Nanobody variants against an Rha family transcriptional regulator

The target was an Rha family transcriptional regulator from Comamonadaceae, with this sequence: MRFTDWLDAEPGRNKAVAEHFGLTPSAITHWRRAVPRSRMHELHALTQGAVDFAGMLPRSRGPAAPADPDPGVD

The starting nanobody, numbered sequentially along its chain, was: QLQLVESGGGLVQAGGSLRLSCTASGFTRAMGWFRQGPGKEREFVASILWKEGLTYYADSVKGRFTISRDNAKNTLYLQMNSLKSEDTAVYYCATRTRRRGSGSNPEAYDYWGKGTRVTVSS

Computed backbone of the complex, before any changes:
Amino acid sequence: MRFTDWLDAEPGRNKAVAEHFGLTPSAITHWRRAVPRSRMHELHALTQGAVDFAGMLPRSRGPAAPADPDPGVD
Amino acid sequence: QLQLVESGGGLVQAGGSLRLSCTASGFTRAMGWFRQGPGKEREFVASILWKEGLTYYADSVKGRFTISRDNAKNTLYLQMNSLKSEDTAVYYCATRTRRRGSGSNPEAYDYWGKGTRVTVSS
């Protein structure tokens, strides 16, 4: 699933991720668009694999891409 | 000020199981287990956020070790299954009381126990 959907699935997840990384909740909110490359492996493990690496990338496949959490064609 | 007391270490055969405990005397934001094998540097094993319950594991122990806590007893646990000789180490309980650094980074932890020895024989 996408990171933003995982964050929204239960209250307090943004704060919990921020606590784990020693960052602010604001910093984790920025990650909703794209997770920093250096954090992807740790975040994948932290979510117990629920957020895959595709779910950490920017959603856009180009300027006309719809808001689709699973692009399917890539 | 904050005290950590580990217990549960010992000698066990490869493939066996052992459960470590650590009791904290005060407030913590997160707790973790680290280990130091003979001639090696201290390495991260597992961590848990105290309020949130979010767990994180080193790749070398995933699927074999389970970290847990009992908030009422202020106690941290590490259930170690399918033990291997490379798991032989002194295991340290640690707390993080301030927001700094990642839960996998030993420098993020400000209080440490004295350690409990785990020996896995073949």
């Amino acid at each position: 699933m996408r990171f933003t959907d995982w964050l929204d699935a239960e209250p307090g997840r943004n704060k919990a991720v921020a606590e784990h990384f020693g960052l602010t909740p604001s910093a984790i909110t920025h990650w909703r668009r794209a997770v920093p490359r250096s954090r992807m492996h740790e975040l994948h493990a932290l979510t117990q694999g629920a957020v895959d690496f595709a779910g950490m990338l920017p959603r856009s496949r180009g300027p006309a891409a719809p808001a689709d959490p699973d692009p399917g064609v890539d | 000020q904050l005290q950590l007391v580990e217990s549960g270490g010992g000698l066990v055969q490869a493939g066996g199981s052992l459960r470590l405990s650590c009791t904290a005397s005060g407030f913590t934001r997160a707790m973790g287990w680290f280990r130091q094998g003979p001639g090696k540097e201290r390495e991260f094993v597992a961590s848990i956020l105290w309020k949130e319950g979010l767990t994180y594991y080193a790749d070398s122990v995933k699927g074999r070790f389970t970290i847990s806590r009992d908030n009422a007893k202020n106690t941290l646990y590490l259930q170690m299954n399918s033990l291997k000789s490379e798991d032989t180490a002194v295991y340290y309980c640690a707390t993080r009381t301030r927001r700094r650094g990642s839960g996998s980074n030993p420098e993020a932890y400000d209080y440490w126990g004295k350690g409990t020895r785990v020996t896995v024989s073949s």

Every structure and every verdict on binding here came from computation, with no experimental measurement behind it.

1. Next to the starting design, the G101A candidate was predicted to bind the target worse. The binder's G101 had formed a backbone-to-backbone hydrogen bond with target G22, and with alanine there, no reliable complex emerged. Glycine allows close approaches and backbone angles that other residues resist, so even one methyl group may have been too much beside this target loop. The start remained the working design.

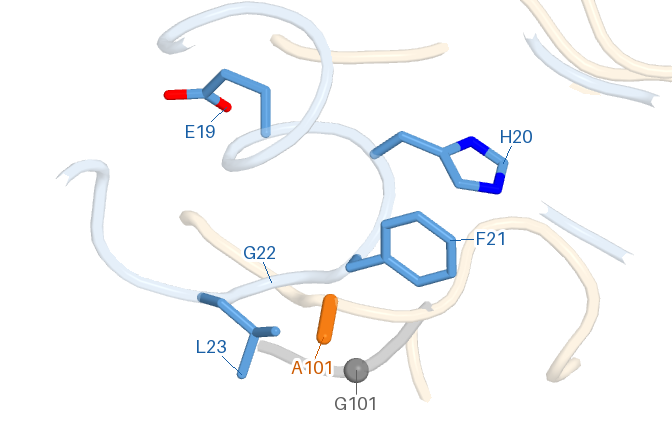
G101A is shown near target residues E19 to L23, with the old side chain in gray, the new one in orange and the target's residues in blue. The close-ups each come from a single predicted structure, whose polar contacts are dashed; only those that persist from model to model count as bonds in the text.

2. With S47R, predicted binding went down. The binder's S47 had only grazed target H20, and the arginine candidate could not be placed on the target with any certainty. A small residue with little contact can look like an opening for a longer one, but there may have been no room here for arginine. Serine stayed.

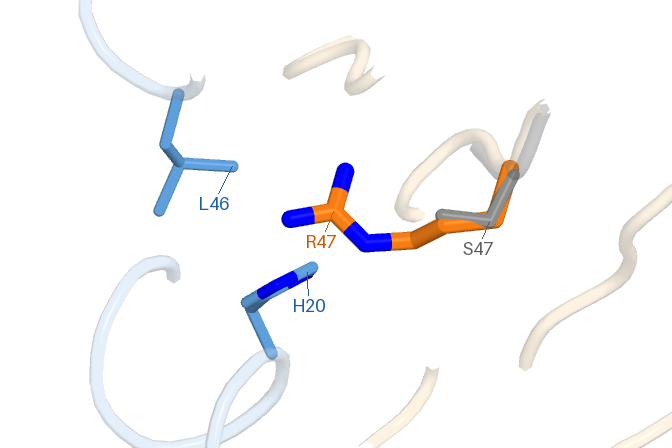
S47R is shown with target H20 and L46.

3. The Y56N candidate was expected to bind about as well as the working design. The binder's tyrosine had rested against target H20, E42, A45 and L46, while asparagine reached only H20 and L46. Evidently the aromatic ring and its wider reach were dispensable in this background. With nothing gained, the working design kept Y56.

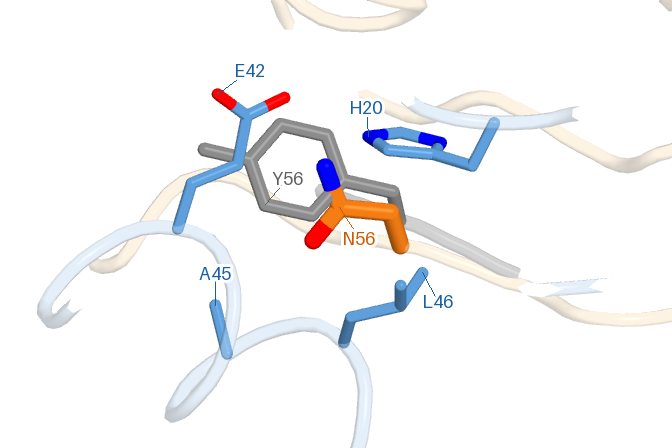
Y56N is shown with target H20, E42, A45 and L46.

4. The binder was changed by R29Y and S47N together, and what followed was a predicted loss in binding. Its R29 had made a salt bridge with target E19, and S47 had lightly brushed target H20. The candidate had no dependable binding geometry. Tyrosine cannot supply arginine's positive charge, and asparagine is bulkier than serine, so either swap could have hurt. Neither was kept.

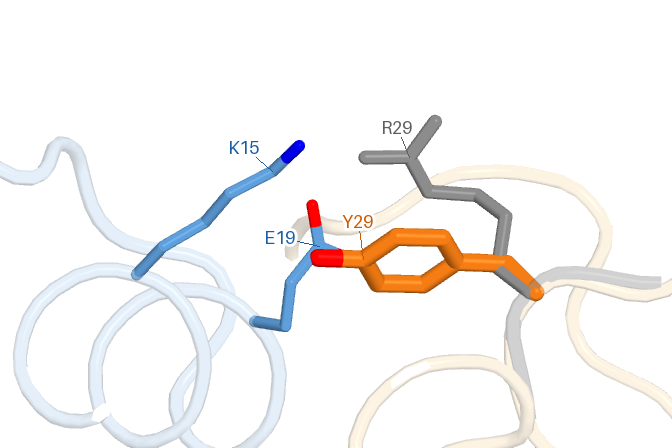
R29Y is shown with target K15 and E19.

5. Under L54K and G101K, modelled binding was impaired. The binder's L54 had made nonpolar contacts with target A16 and L46, and G101 had bonded to the backbone of target G22. With two lysines, the arrangement of the complex became uncertain. One swap put a charge at a hydrophobic contact and the other removed a glycine, but their effects could not be separated. Both were dropped.

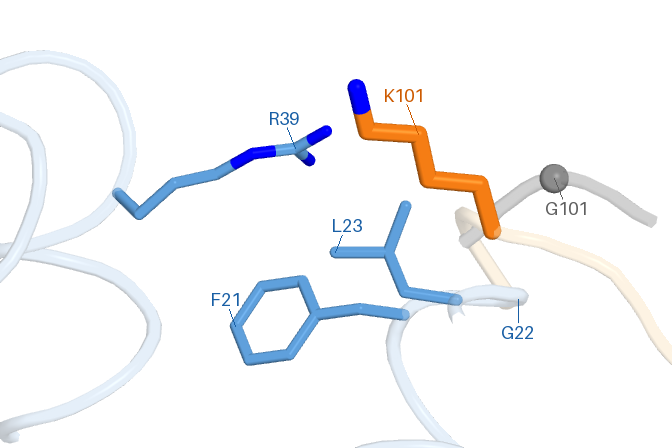
G101K is shown with target F21, G22, L23 and R39.

6. When A30V with G103A was compared against the working design, the computed outcome was strongly positive. The binder's A30 had made no lasting contact, whereas valine leaned on target E19. At binder position 103, alanine kept the backbone hydrogen bond to target H20 and also packed against that residue. Nearby, the salt bridge to target E19 passed from binder R99 to R96, and R99 settled against target L23 and T24. Two small nonpolar additions plausibly tightened the fit around the target helix, though neither could be credited alone. Both entered the working design.

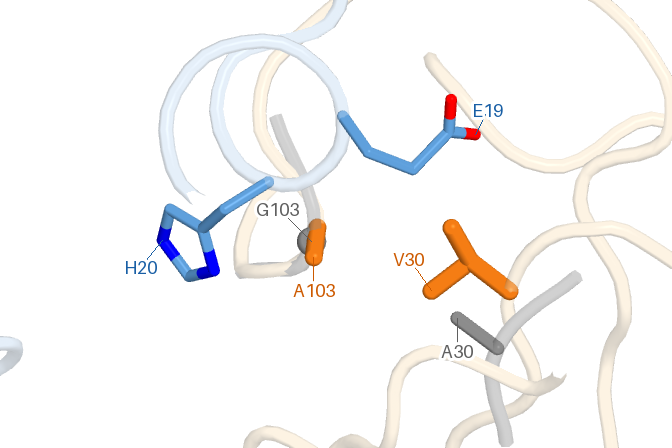
A30V and G103A are shown with target E19 and H20.

7. The S47D candidate was expected to bind far more weakly than the new working design. Aspartate turned serine's marginal contact with target H20 into a hydrogen bond. Elsewhere, binder L54 traded target L46 for W6, and binder R99 lost target T24. The new bond may not have repaid the cost of drawing a carboxylate out of water and disturbing its neighbors. Along with the arginine and asparagine candidates, this suggested that position 47 suited a small side chain, and S47 was retained.

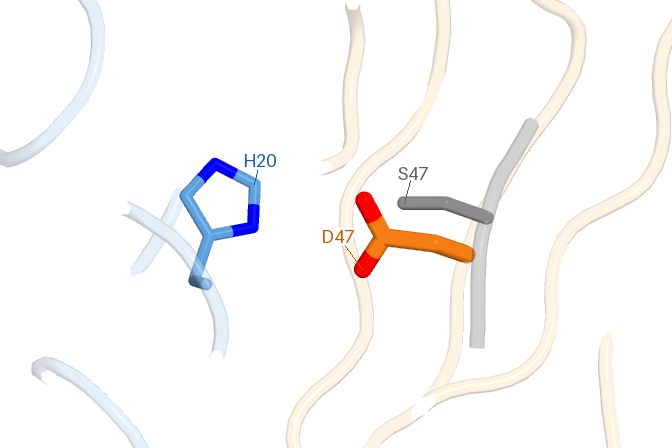
S47D is shown with target H20.

8. With Y56W, predicted binding fell sharply. The binder's tyrosine had lain across target H20, E42, A45 and L46, all helical residues, and the tryptophan candidate gave no trustworthy complex. Since the smaller asparagine had been tolerated in the starting design, a reasonable inference was that the double ring was too bulky for this surface. The swap was discarded.

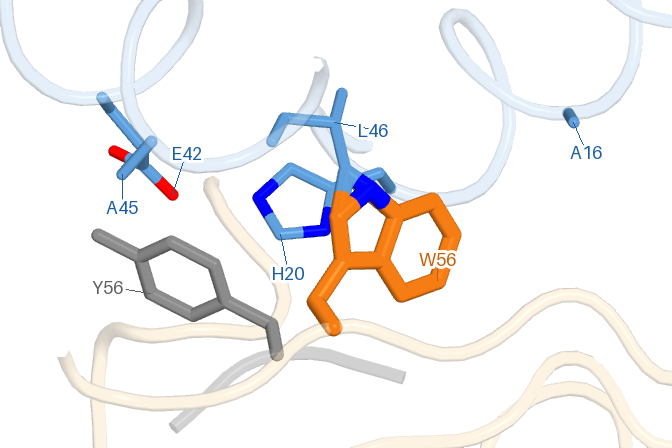
Y56W is shown with target A16, H20, E42, A45 and L46.

9. The Y56R candidate was predicted to show much weaker binding than the working design. Arginine might in principle have paired with target E42, which the tyrosine had touched, but no convincing bound arrangement was found. The same patch includes target A45 and L46, and a long, charged side chain probably suited those nonpolar residues poorly. Y56 stayed in place.

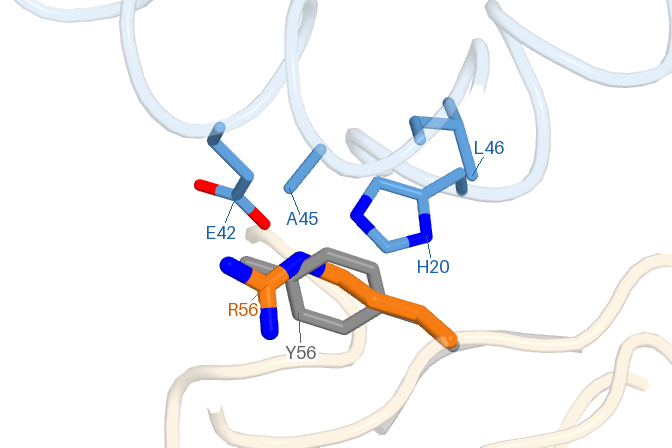
Y56R is shown with target H20, E42, A45 and L46.

10. The binder was changed by R100T, and predicted binding was enhanced. Arginine had only skimmed target G22, and threonine made no persistent contact at all. The differences lay elsewhere: binder R96 picked up a hydrogen bond to the backbone of target H20, while binder R99 gave up its packing against target L23 and T24. These contacts did not clearly explain the gain, although a shorter, branched residue may have helped shape the binder's loop. T100 was carried forward.

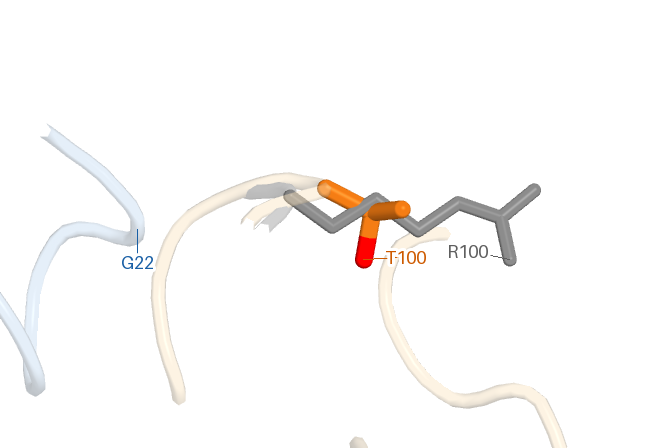
R100T is shown with target G22.

11. Under S104V, modelled binding was severely impaired. The binder's serine had hydrogen-bonded to target E42, and valine, with no polar group on its side chain, found no stable partner. Binder S102 also lost both its bond to target E42 and its backbone bond to target F21. The serine at 104 therefore seemed to support a small network that held this stretch of loop against the target. It was retained.

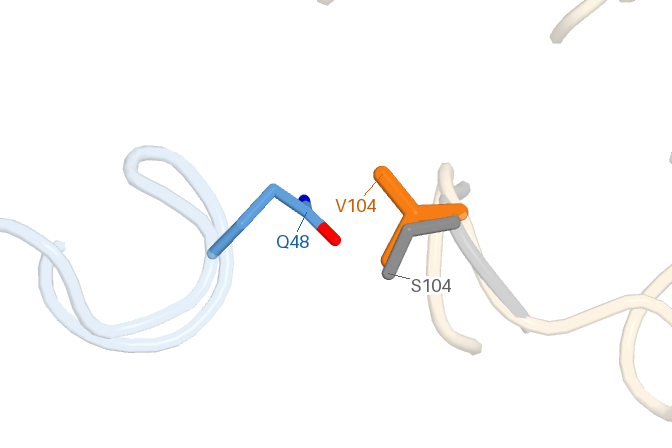
S104V is shown with target Q48.

12. For E52D with A103S, the computed comparison with the working design came out negative. At binder position 52, aspartate still touched target A16 and no longer brought a negative charge close to target E19. At 103, serine kept the packing and backbone bond with target H20 and added another hydrogen bond to its backbone. Both changes looked favorable, so the contacts did not account for the result, and neither swap could be singled out. E52 and A103 stayed.

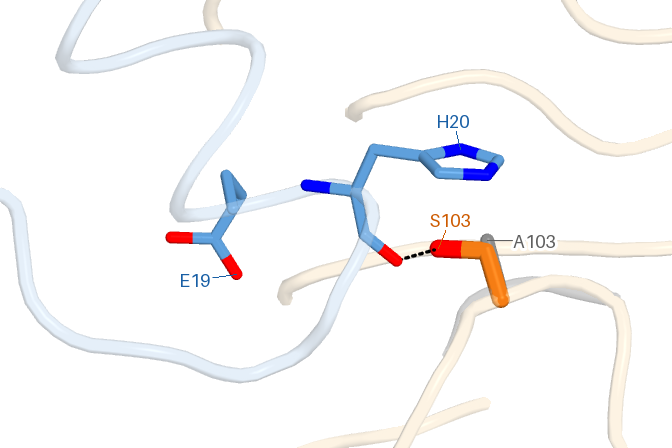
A103S is shown with target E19 and H20.

13. Next to the working design, the R96E candidate was predicted to bind far worse. The binder's R96 had formed a salt bridge with target E19 and hydrogen bonds to the backbone of target E19 and H20. With glutamate, the binder had no well-defined position on the target. Glutamate cannot donate hydrogen bonds to backbone carbonyls and would repel E19, so the swap probably removed both kinds of attraction at once. R96 was kept.

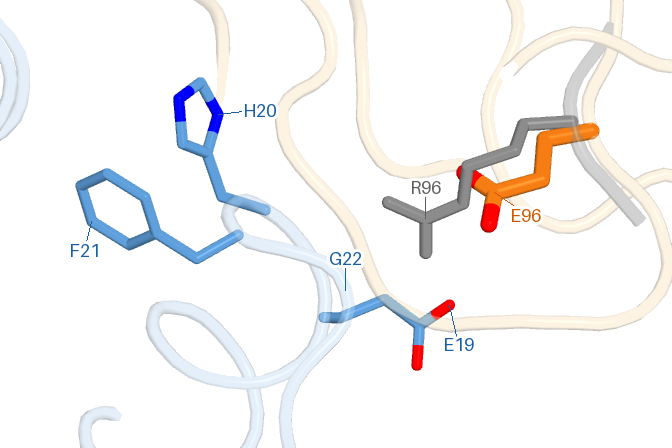
R96E is shown with target E19, H20, F21 and G22.

14. With S104H, predicted binding declined. Histidine preserved the hydrogen bond that serine had made to target E42, but binder R96 lost its bond to the backbone of target H20. Keeping a partner for E42 may explain why histidine cost less than valine, while its larger ring may have nudged the loop out of place. The working design was unchanged.

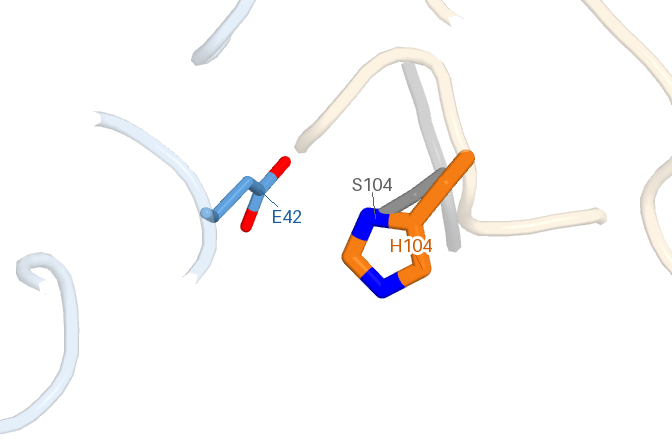
S104H is shown with target E42.

15. The S104R candidate was expected to show far weaker binding than the working design. It replaced the short hydrogen bond donor facing target E42 with a long, positively charged one, and no credible complex resulted. Opposite charge alone was apparently not enough. Taken together, valine, histidine and arginine suggested that this position needed both a donor and a compact shape. Serine offered both and remained.

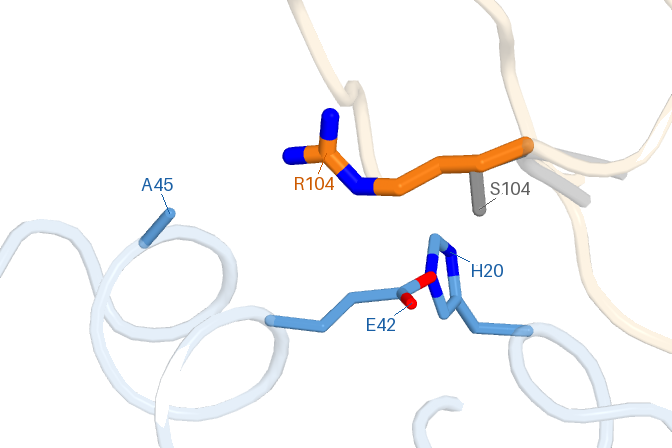
S104R is shown with target H20, E42 and A45.

16. The binder was changed by L49V, and what followed was a predicted gain in binding. Leucine had touched target A16, E19 and H20, while valine kept only E19 and H20. Other binder residues gained, however: E52 reached target K15, L54 reached target V17, and R99 hydrogen-bonded to the backbone of target L23. Trimming one side chain may have let the surrounding surface sit closer to the target helix. V49 joined the working design.

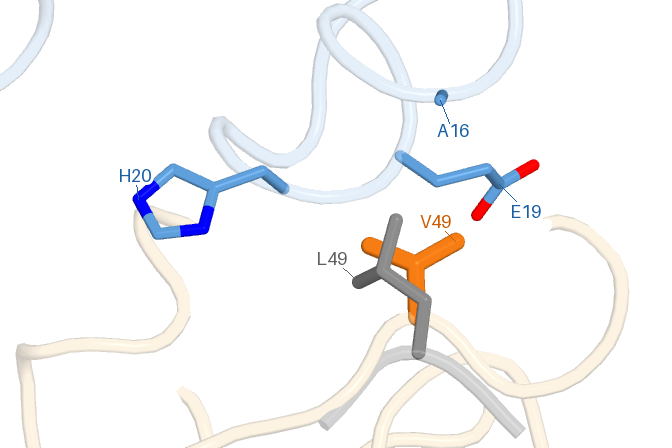
L49V is shown with target A16, E19 and H20.

17. Under S102D, modelled binding was greatly impaired. The binder's S102 had packed against target F21, shared a backbone hydrogen bond with it, and bonded to target E42. Aspartate held none of these contacts, and binder S104 lost its own bond to E42. A carboxylate was likely repelled by that glutamate. As with S104V, replacing one serine undid the bonding of the other, and the swap was rejected.

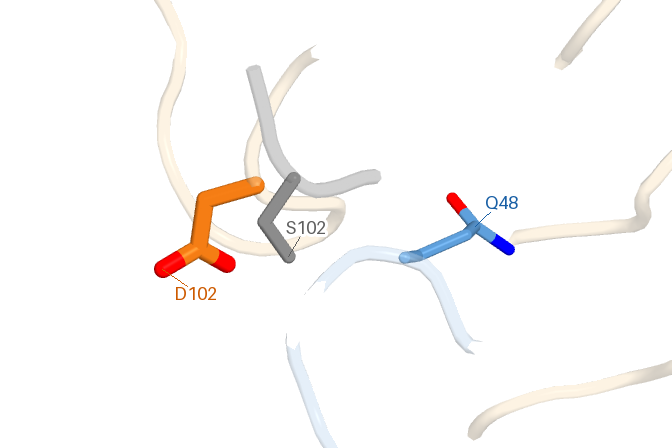
S102D is shown with target Q48.

18. For R29K against the working design, the computed outcome was negative. Lysine still lay against target E19 but did not reproduce arginine's salt bridge. Binder R99, which by then had regained its salt bridge to E19, lost it too, and binder S102 stopped packing against target F21. New contacts from binder V49 to target A16 and from R99 to target T24 did not make up the difference. Arginine's broad guanidinium group presumably mattered beyond its charge, and R29 stayed.

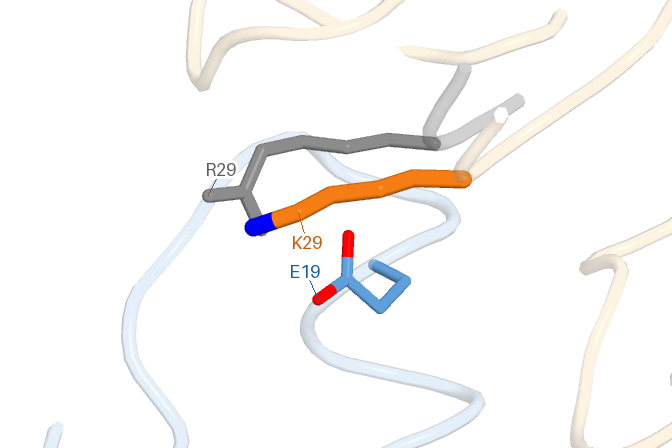
R29K is shown with target E19.

The best design overall was candidate 16, which carried A30V, L49V, R100T and G103A. It had a confidently modelled interface and was predicted to bind far better than the start.

Its sequence was: QLQLVESGGGLVQAGGSLRLSCTASGFTRVMGWFRQGPGKEREFVASIVWKEGLTYYADSVKGRFTISRDNAKNTLYLQMNSLKSEDTAVYYCATRTRRTGSASNPEAYDYWGKGTRVTVSS

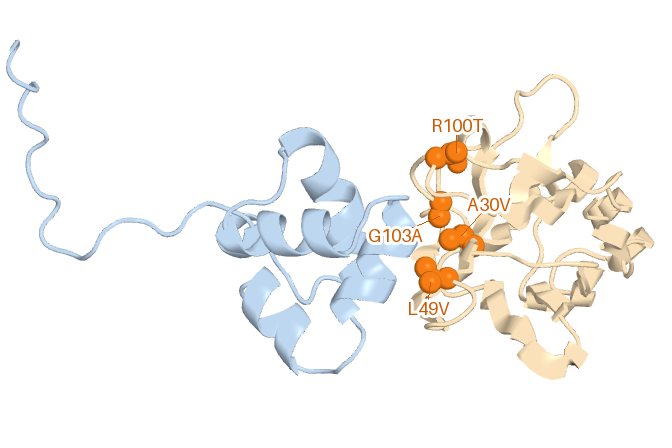
The whole final complex is shown with the target in pale blue, the binder in pale orange and the side chains that differ from the start as orange spheres.

The predictions favored a binder that gripped target E19 and H20, the loop just after them, and the helical patch around target E42. Around E19 they favored arginines at binder positions 29, 96 and 99, with R96 also bonding to the target backbone. Facing E42 they favored small, neutral hydrogen bond donors, S102 and S104. Between those serines, A103 held target H20, and it arrived together with V30 in the largest predicted gain.

For packing, the favored binder used a compact V49 against target E19 and H20, a hydrophobic L54 against target A16, V17 and L46, and Y56 across target H20, E42, A45 and L46, where asparagine had also served in the starting design. It kept a small serine at 47 and glycine at 101, with threonine preferred to arginine at 100. The predictions argued against acidic residues at binder positions 47, 96 and 102, lysine at 29, tryptophan or arginine at 56, and larger side chains at 47, 101 and 104. An extra hydrogen bond or an opposite charge did not by itself improve predicted binding, and a close fit that preserved neighboring contacts appeared to count for more.